Researcher: The starting design is a 73-residue minibinder against a substrate-binding domain-containing protein from Victivallis. How does it sit?

Target: MKKLRNMRKSDLIYDRLADRISMMADGDPFPSVRELMTEFEASQFSVLPAVKKLQKQGFLKSYIGRGSFVCRRARERQAKLVLLTSDWPSYGNAEFDRLFLAEAGRRNHRVRVVHYPFASDVYSMLDEIRGADAILLEPLRIDSFTAEQLRSILQAPAPVIVCRAEIPINGIRYVAGNAMMAGSVTANYLHSMGHRRIGILWTEPHNRTMRDLVDGFRTYARFNGLETELLDCATEYGENALDNTRAFLHRYLAEVPVLPFSALFVVSDETAVAALDALETEGIRVPQELSVIGQGMIDIPGRYRGRLTSVGHPLETIVSRALEIIDTLQKGDFQKETQIKIDPVVFEGATVKPFSEIPVVQH

Starting design: MDDDNLESIIRVKVKQFLFFASHDGDDDDAEAILEWLIEYVIEYYSAYNGEPVSDEEEEKLKRLVRERWKELQ

Predicted complex (target, then binder):
Amino acid sequence: MKKLRNMRKSDLIYDRLADRISMMADGDPFPSVRELMTEFEASQFSVLPAVKKLQKQGFLKSYIGRGSFVCRRARERQAKLVLLTSDWPSYGNAEFDRLFLAEAGRRNHRVRVVHYPFASDVYSMLDEIRGADAILLEPLRIDSFTAEQLRSILQAPAPVIVCRAEIPINGIRYVAGNAMMAGSVTANYLHSMGHRRIGILWTEPHNRTMRDLVDGFRTYARFNGLETELLDCATEYGENALDNTRAFLHRYLAEVPVLPFSALFVVSDETAVAALDALETEGIRVPQELSVIGQGMIDIPGRYRGRLTSVGHPLETIVSRALEIIDTLQKGDFQKETQIKIDPVVFEGATVKPFSEIPVVQH
Amino acid sequence: MDDDNLESIIRVKVKQFLFFASHDGDDDDAEAILEWLIEYVIEYYSAYNGEPVSDEEEEKLKRLVRERWKELQ
């Protein structure tokens, strides 16, 4: 068979040598270039590029006068990953994707990004994704799941890891933030700063994650005697949450000349930035006249970047835990934890201040 | 790298980030958003190819993203 070209022959040799190394132990001796030329009935021009590629990738170490040796301990086999993410605009998805791409690259993995249409049933697309060692899925609609959708995840051609959403069904792998805890941590933070009356600005579609977030907040508030007011922007999937948030606040502030709360909890950082913009336009100083806290710890470019106080889940941790699941799958090792909820943390920006009611004492 | 794949990703991301820029309503915010988008594309190029992006490749990607940003406005 003479149909192989030199470039394709070296690629074929590389693939076979990589497979062989995957079956060998760290430190095992590896054949010389001369021995490989004999084995593959190939010239140095076909064999040497394959060996050099393996050496550059850290799978082989060569010593003058001693030969080559397999190096498995410091490097894993390169995984081919698909990141399946929505075409809907989202800073949260975009930041997760960028951090995932960077970390996967550091781990010597290759990533193909696939966008799914906002209105599509992404779960029906899983069967069409081929040539992946794992699929990272960022679902958009997470209210409920049909048996067929769950079956599609479980029967996908490659293991599926659901990212930034919880699907608590046996056999499904996910890494997500603990939304209930994020709600209670947010309420506790504002309470510790002396705030007793808090508006909750619900700026995103009502879904399970948002309900958990608000429920966690309200549960803490109920037990600690905090007063809350729910301000529901009534945003539906497919609507512009930023515009809806601005419009809602302009209407609300026109009807309520004196705010009945000292802090505003906005359920997403993206819409918290829109809220800050609307409040500034209406002449309300943040944090001096109203404290504002968001949710997500999302890196949002623009004039409020780094200023928004927010409770959220470190995206680097979600990325790291997802890649740990993938690395364990590749080794064939036992998976200890595949349904992972990350604890929230507080990012202190500049949009929340302690509440003060110190009376002016006349002298 | 498959030029068609890179082009497809850039066009989707440019549309997404133009959505943000048009709704934030501030020219300074729009440039910051564009700079954020450029960083995304550089990371994707590196992860797709499995190797770091050279300075020359980085400048080529920046120019390409800025061209698509202007084209799709």

Modeller: Every structure and outcome here is computed, with no assay behind it. Two binder helices lie against the target. On helix 1, F20 rests on target P89, S90, Y91 and E270, while K13 pairs with target D97. On helix 2, W36, Y40 and Y44 cover the target helix around R98 and L101, and A47 makes a backbone hydrogen bond with target strand residue V111.

Researcher: The first mutant carries F19H, Y40F and Y44F. F19 touches target P89 and N240, Y40 touches D97, R98 and L101, and Y44 touches L101, R112 and V113. What is the consequence for binding?

Modeller: Reduced binding is predicted, so the starting design remains the template. H19 keeps its partners, but F40 trades D97 and L101 for A94, and F44 loses R112. Removing both hydroxyls may loosen helix 2.

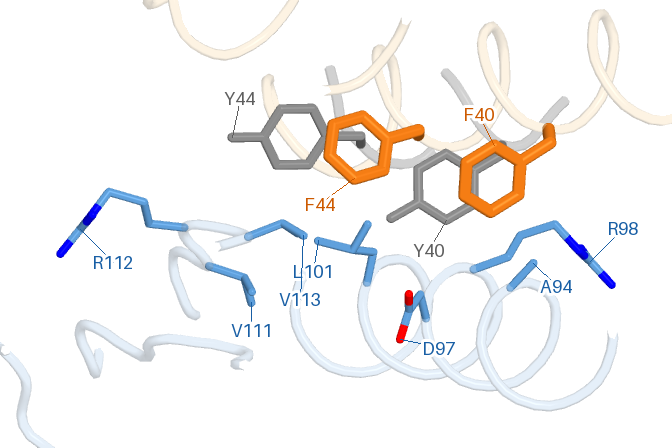
Y40F and Y44F near target R98, L101 and V113, with old side chains gray, new ones orange and target residues blue. Each close-up shows one of several predicted models, with close polar atoms joined by dashes; the description keeps to bonds found in a majority of the models.

Researcher: Next, F19H comes with A32E, where the alanine only grazes target P301 and G302. Better, worse or the same?

Modeller: Better in the prediction, and this becomes the template. H19 keeps only P89. E32 reaches P301, hydrogen-bonds to the G302 backbone and forms a salt bridge with target R305. An acid plausibly suits this basic loop, though its effect isn't isolated.

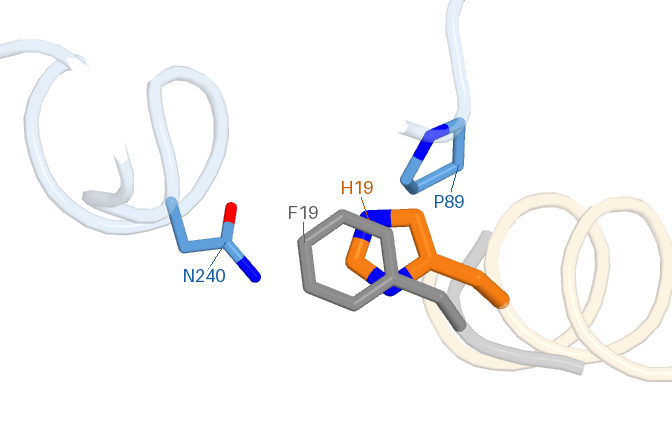
F19H beside target P89 and N240.

Researcher: What happens with I9F, F17V and W36K? I9 contacts target V113 and H115, F17 contacts A94, and W36 spans Y91, A94, E95 and P301.

Modeller: Predicted binding goes up, and all three carry forward. F9 sets a larger surface against the same strand residues, and binder N5 gains a hydrogen bond to the V113 backbone. But V17 and K36 have no lasting contacts, so the interface doesn't readily explain the gain.

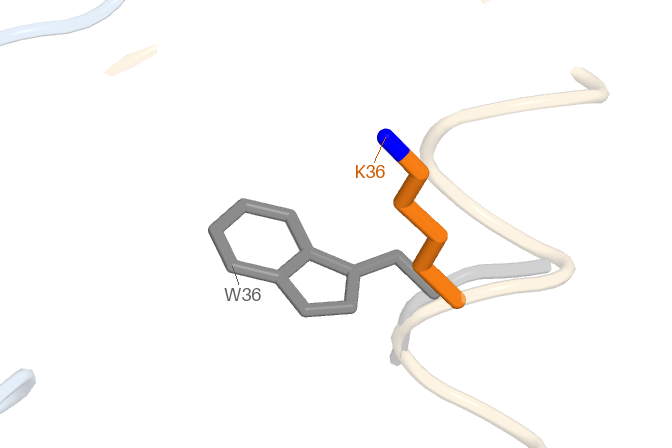
W36K, with the old binder overlaid on the new pose and no target residue near enough to draw.

Researcher: Can F9M, E43D and N49H out-bind the template? F9 lies on that strand, E43 brushes target L101 and A102, and N49 brushes R110.

Modeller: No, the mutant is predicted to fall far short. The pose shifts, M9 hardly reaches H115, and N5 loses its bond. D43 meets L101 and H49 stays marginal. Flexible methionine may support the strand contact less well than a ring.

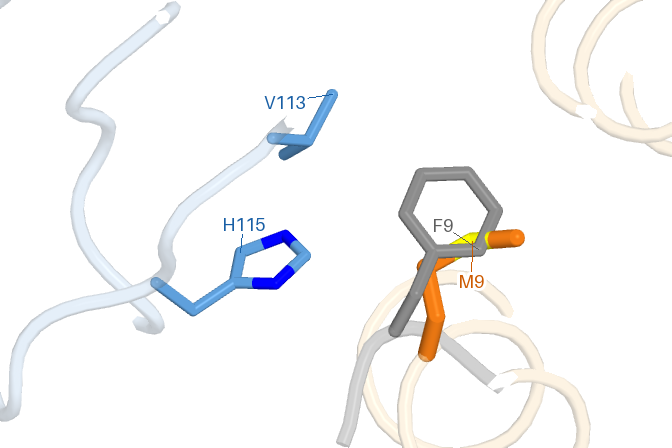
F9M beside target V113 and H115.

Researcher: Take V12L, F20Y and Y48E. V12 touches target D87 and H115, F20 sits on P89, S90, Y91 and A94, and Y48 lies against R112. How is binding affected?

Modeller: It is greatly reduced in the model. Y20 keeps those neighbours, but L12 loses D87, E48 loses R112, and the binder's K13 salt bridge breaks. The damage may be spread across several sites.

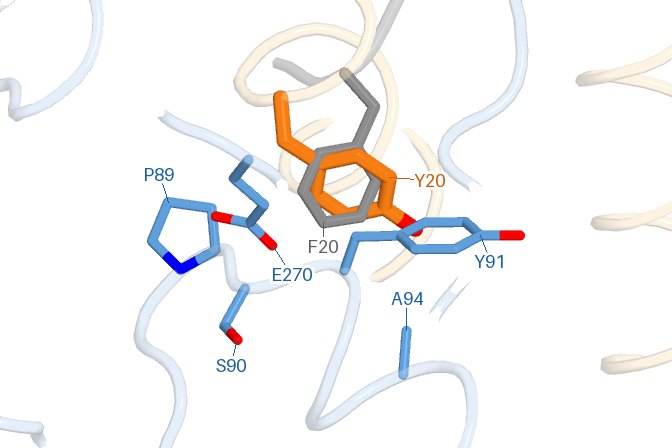
F20Y among target P89, S90, Y91, A94 and E270.

Researcher: How do N5E, H19V and Y40M compare with the template? N5 bonds to the target V113 backbone, H19 touches P89, and Y40 touches R98.

Modeller: Predicted binding is about the same, so the template stands. The pose moves, and E5 and V19 make only glancing contacts. M40 adds L101 and binder K13 bonds to H115, perhaps offsetting the losses.

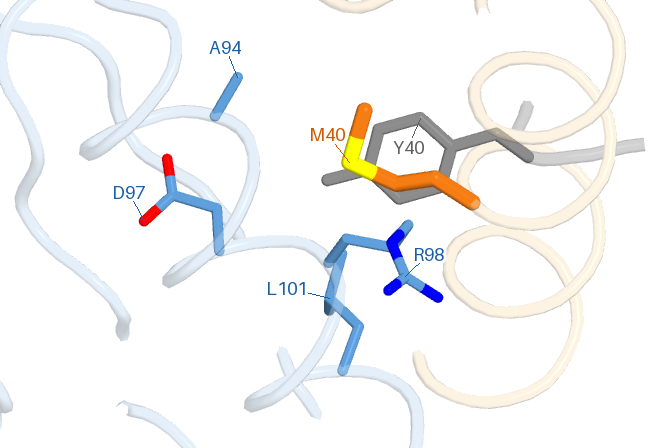
Y40M near target A94, D97, R98 and L101.

Researcher: What do V12P and F20W do? V12 still meets target D87 and H115, and F20 the patch from P89 to A94.

Modeller: Binding likely drops steeply. P12 loses D87, and W20 bonds to the P89 backbone but loses S90. Proline lacks the amide hydrogen a helix needs, so it may distort helix 1. The tryptophan could also be too bulky.

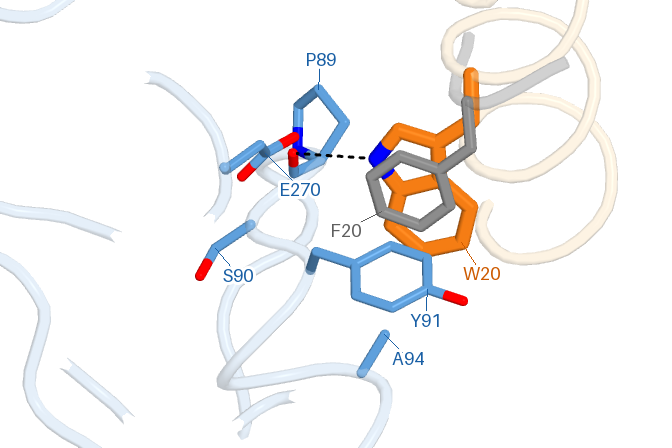
F20W among target P89, S90, Y91, A94 and E270.

Researcher: Can V17Y, Y40F and A47V beat the template? V17 has no regular partner, Y40 touches target R98, and A47 bonds backbone to backbone with V111.

Modeller: Yes, by prediction, and they make the new template. V47 keeps that bond and nestles against L101, G105, R110 and V111. F40 covers D97, R98 and L101, while Y17 skims A94, E95 and R98. Fuller nonpolar packing around L101 may be the reason. Y40F also appeared in the weaker first mutant, so it is no guarantee by itself.

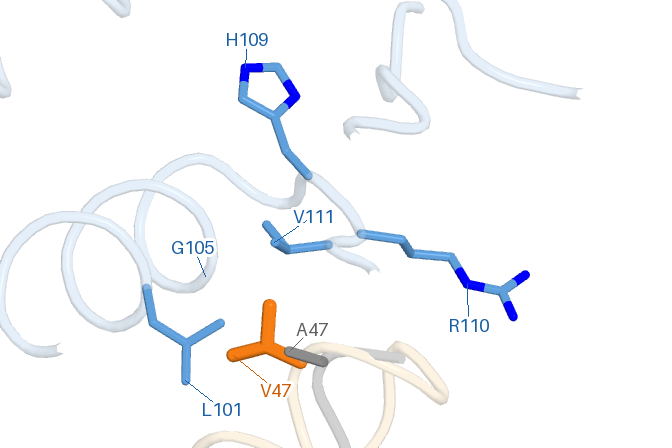
A47V among target L101, G105, H109, R110 and V111.

Researcher: Consider K15R, F20V and E43L. K15 has no steady partner, F20 occupies its usual patch, and E43 touches target A102. What is the effect?

Modeller: Predicted binding is sharply reduced. The binder can't be placed reliably, so there are no new contacts to read. One suspect is valine, which is too short to cover the ring's footprint.

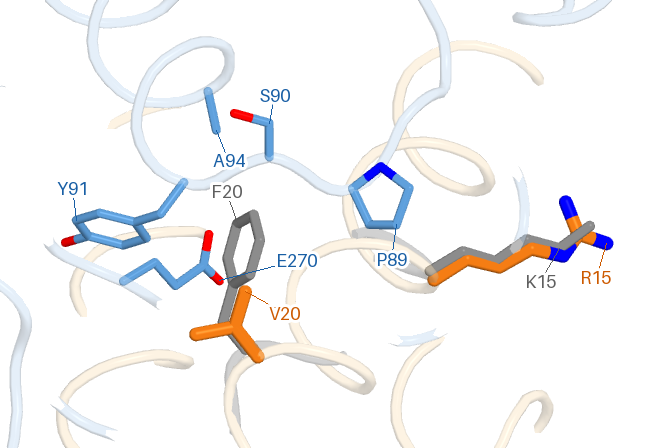
F20V and K15R overlaid on the template's pose, with target P89, S90, Y91, A94 and E270.

Researcher: Are I33S, K36L and Y44D better, worse or the same? I33 touches target P301, and K36 now bonds to Y91 and pairs with E95. Y44 covers L101, R112 and V113 and bonds to the V113 backbone.

Modeller: Far worse, as modelled, again without a dependable pose. The mutations remove nonpolar packing and a salt bridge together, and putting an acid beside L101 is probably costly.

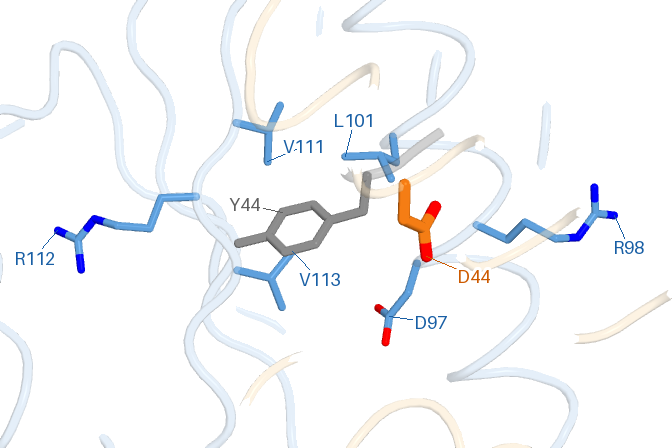
Y44D overlaid on the template's pose, near target L101, R112 and V113.

Researcher: What happens with Q16T, H23M and D29T? Q16 bonds to the target backbone at S86, D87 and W88, H23 touches L242, and D29 skirts G302 and R303.

Modeller: Binding likely stays put, and the template is unchanged. T16 loses those bonds but still touches P89. M23 adds V273 and T29 meets G302. Either the new packing compensates or the bonds contribute little.

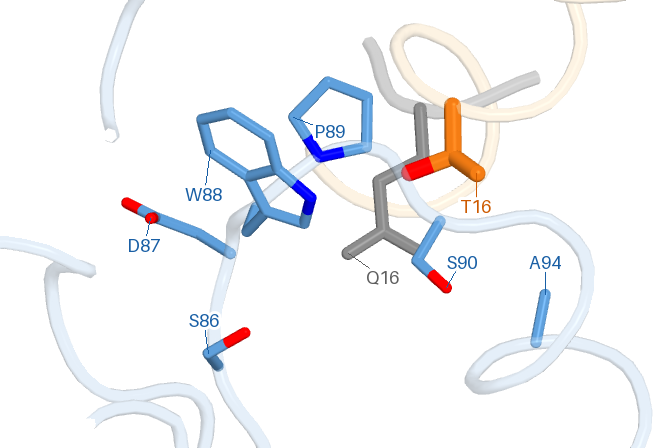
Q16T beside the target loop from S86 to S90.

Researcher: Can D24Q and N49Y out-bind the template? D24 only just reaches target G302 and R303, and N49 only just reaches R110.

Modeller: No, the prediction is roughly a tie, and neither is kept. Q24 grazes V273 and P301, and Y49 grazes R110. Both seem too peripheral to matter much.

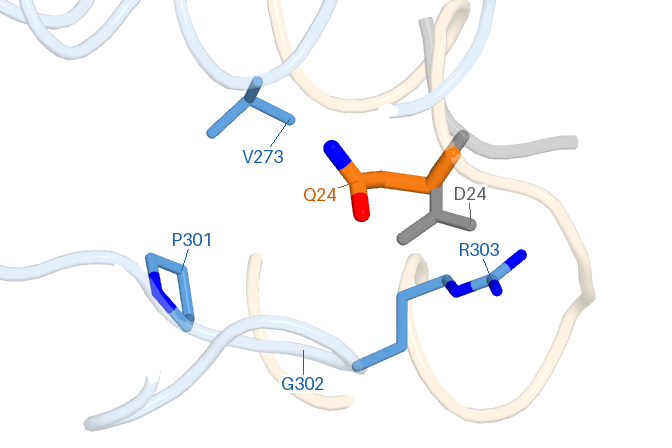
D24Q near target V273, P301, G302 and R303.

Researcher: Now K13R, F20Y and F40M. K13 engages target D97 and H115, F20 covers P89 to Y91 plus A94, and F40 covers D97, R98 and L101. What follows for binding?

Modeller: A reduction is predicted. R13 keeps its partners, and Y20 bonds to the P89 backbone and trades A94 for L242 and E270. Binder M40 and V47 both lose L101, which may matter, although methionine at 40 appeared in an earlier tie.

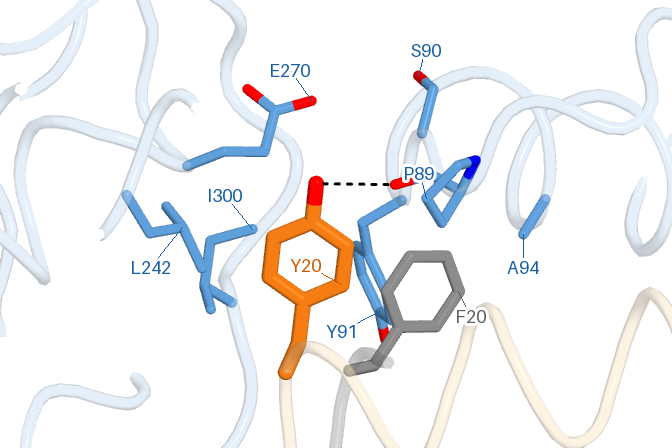
F20Y among target P89, Y91, A94, L242 and E270.

Researcher: And F9R, V47I and G50A: better, worse or the same? F9 rests on target V113 and H115, V47 sits between L101 and V111, and G50 brushes R110.

Modeller: Much worse in the prediction. R9 and A50 find no steady partners. I47 keeps its packing but loses the backbone bond to V111, and binder N5 and K13 lose their bonds to the target strands. Arginine probably suits this flat patch poorly, and isoleucine may push the backbones apart.

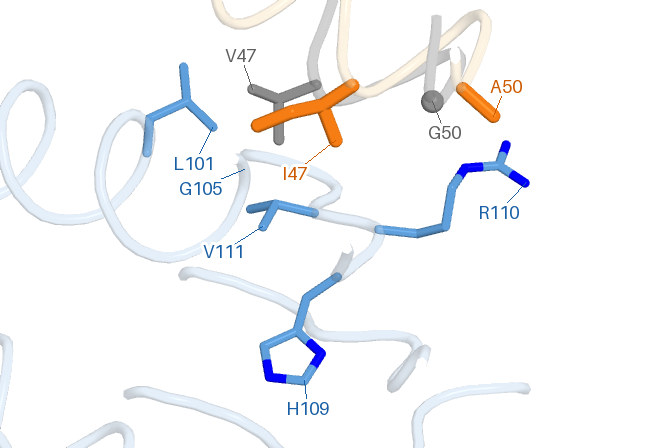
V47I and G50A near target L101, G105, R110 and V111.

Researcher: Which design is best overall?

Modeller: The template carrying I9F, F17Y, F19H, A32E, W36K, Y40F and A47V. It is predicted to bind far better than the start, with a confidently modelled interface.

Final design: MDDDNLESFIRVKVKQYLHFASHDGDDDDAEEILEKLIEFVIEYYSVYNGEPVSDEEEEKLKRLVRERWKELQ

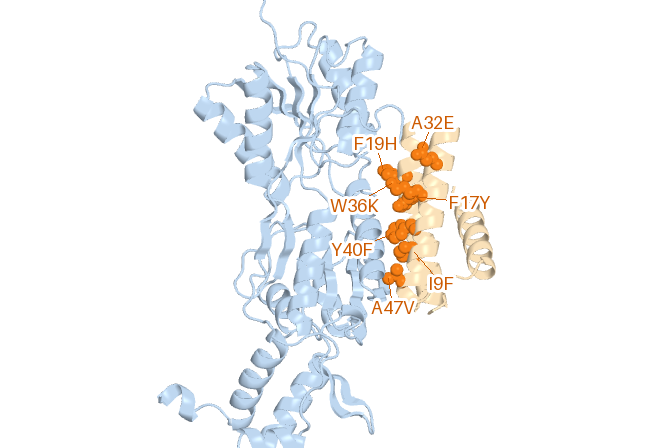
The final complex, with the target pale blue, the binder pale orange and side chains that differ from the start as orange spheres.

Researcher: What does this target want from a binder?

Modeller: The predictions favor phenylalanine at binder position 9, against target V113 and H115, and at 20, against P89 to Y91 and A94. They favor F40, Y44 and a compact V47 around target L101, with the backbone bond to V111 intact. Charged side chains complement this: binder K13 meets D97, E32 meets R305 and K36 meets E95. Binder positions 24 and 49 look permissive.

Mutations came in groups, so individual blame is uncertain. Still, every mutant that replaces F20, F9 once it is in place, V12 or Y44 is predicted to bind worse. The predictions favor keeping those, avoiding proline in helix 1, and not swapping the packing side chains at 9, 44 or 48 for charged ones.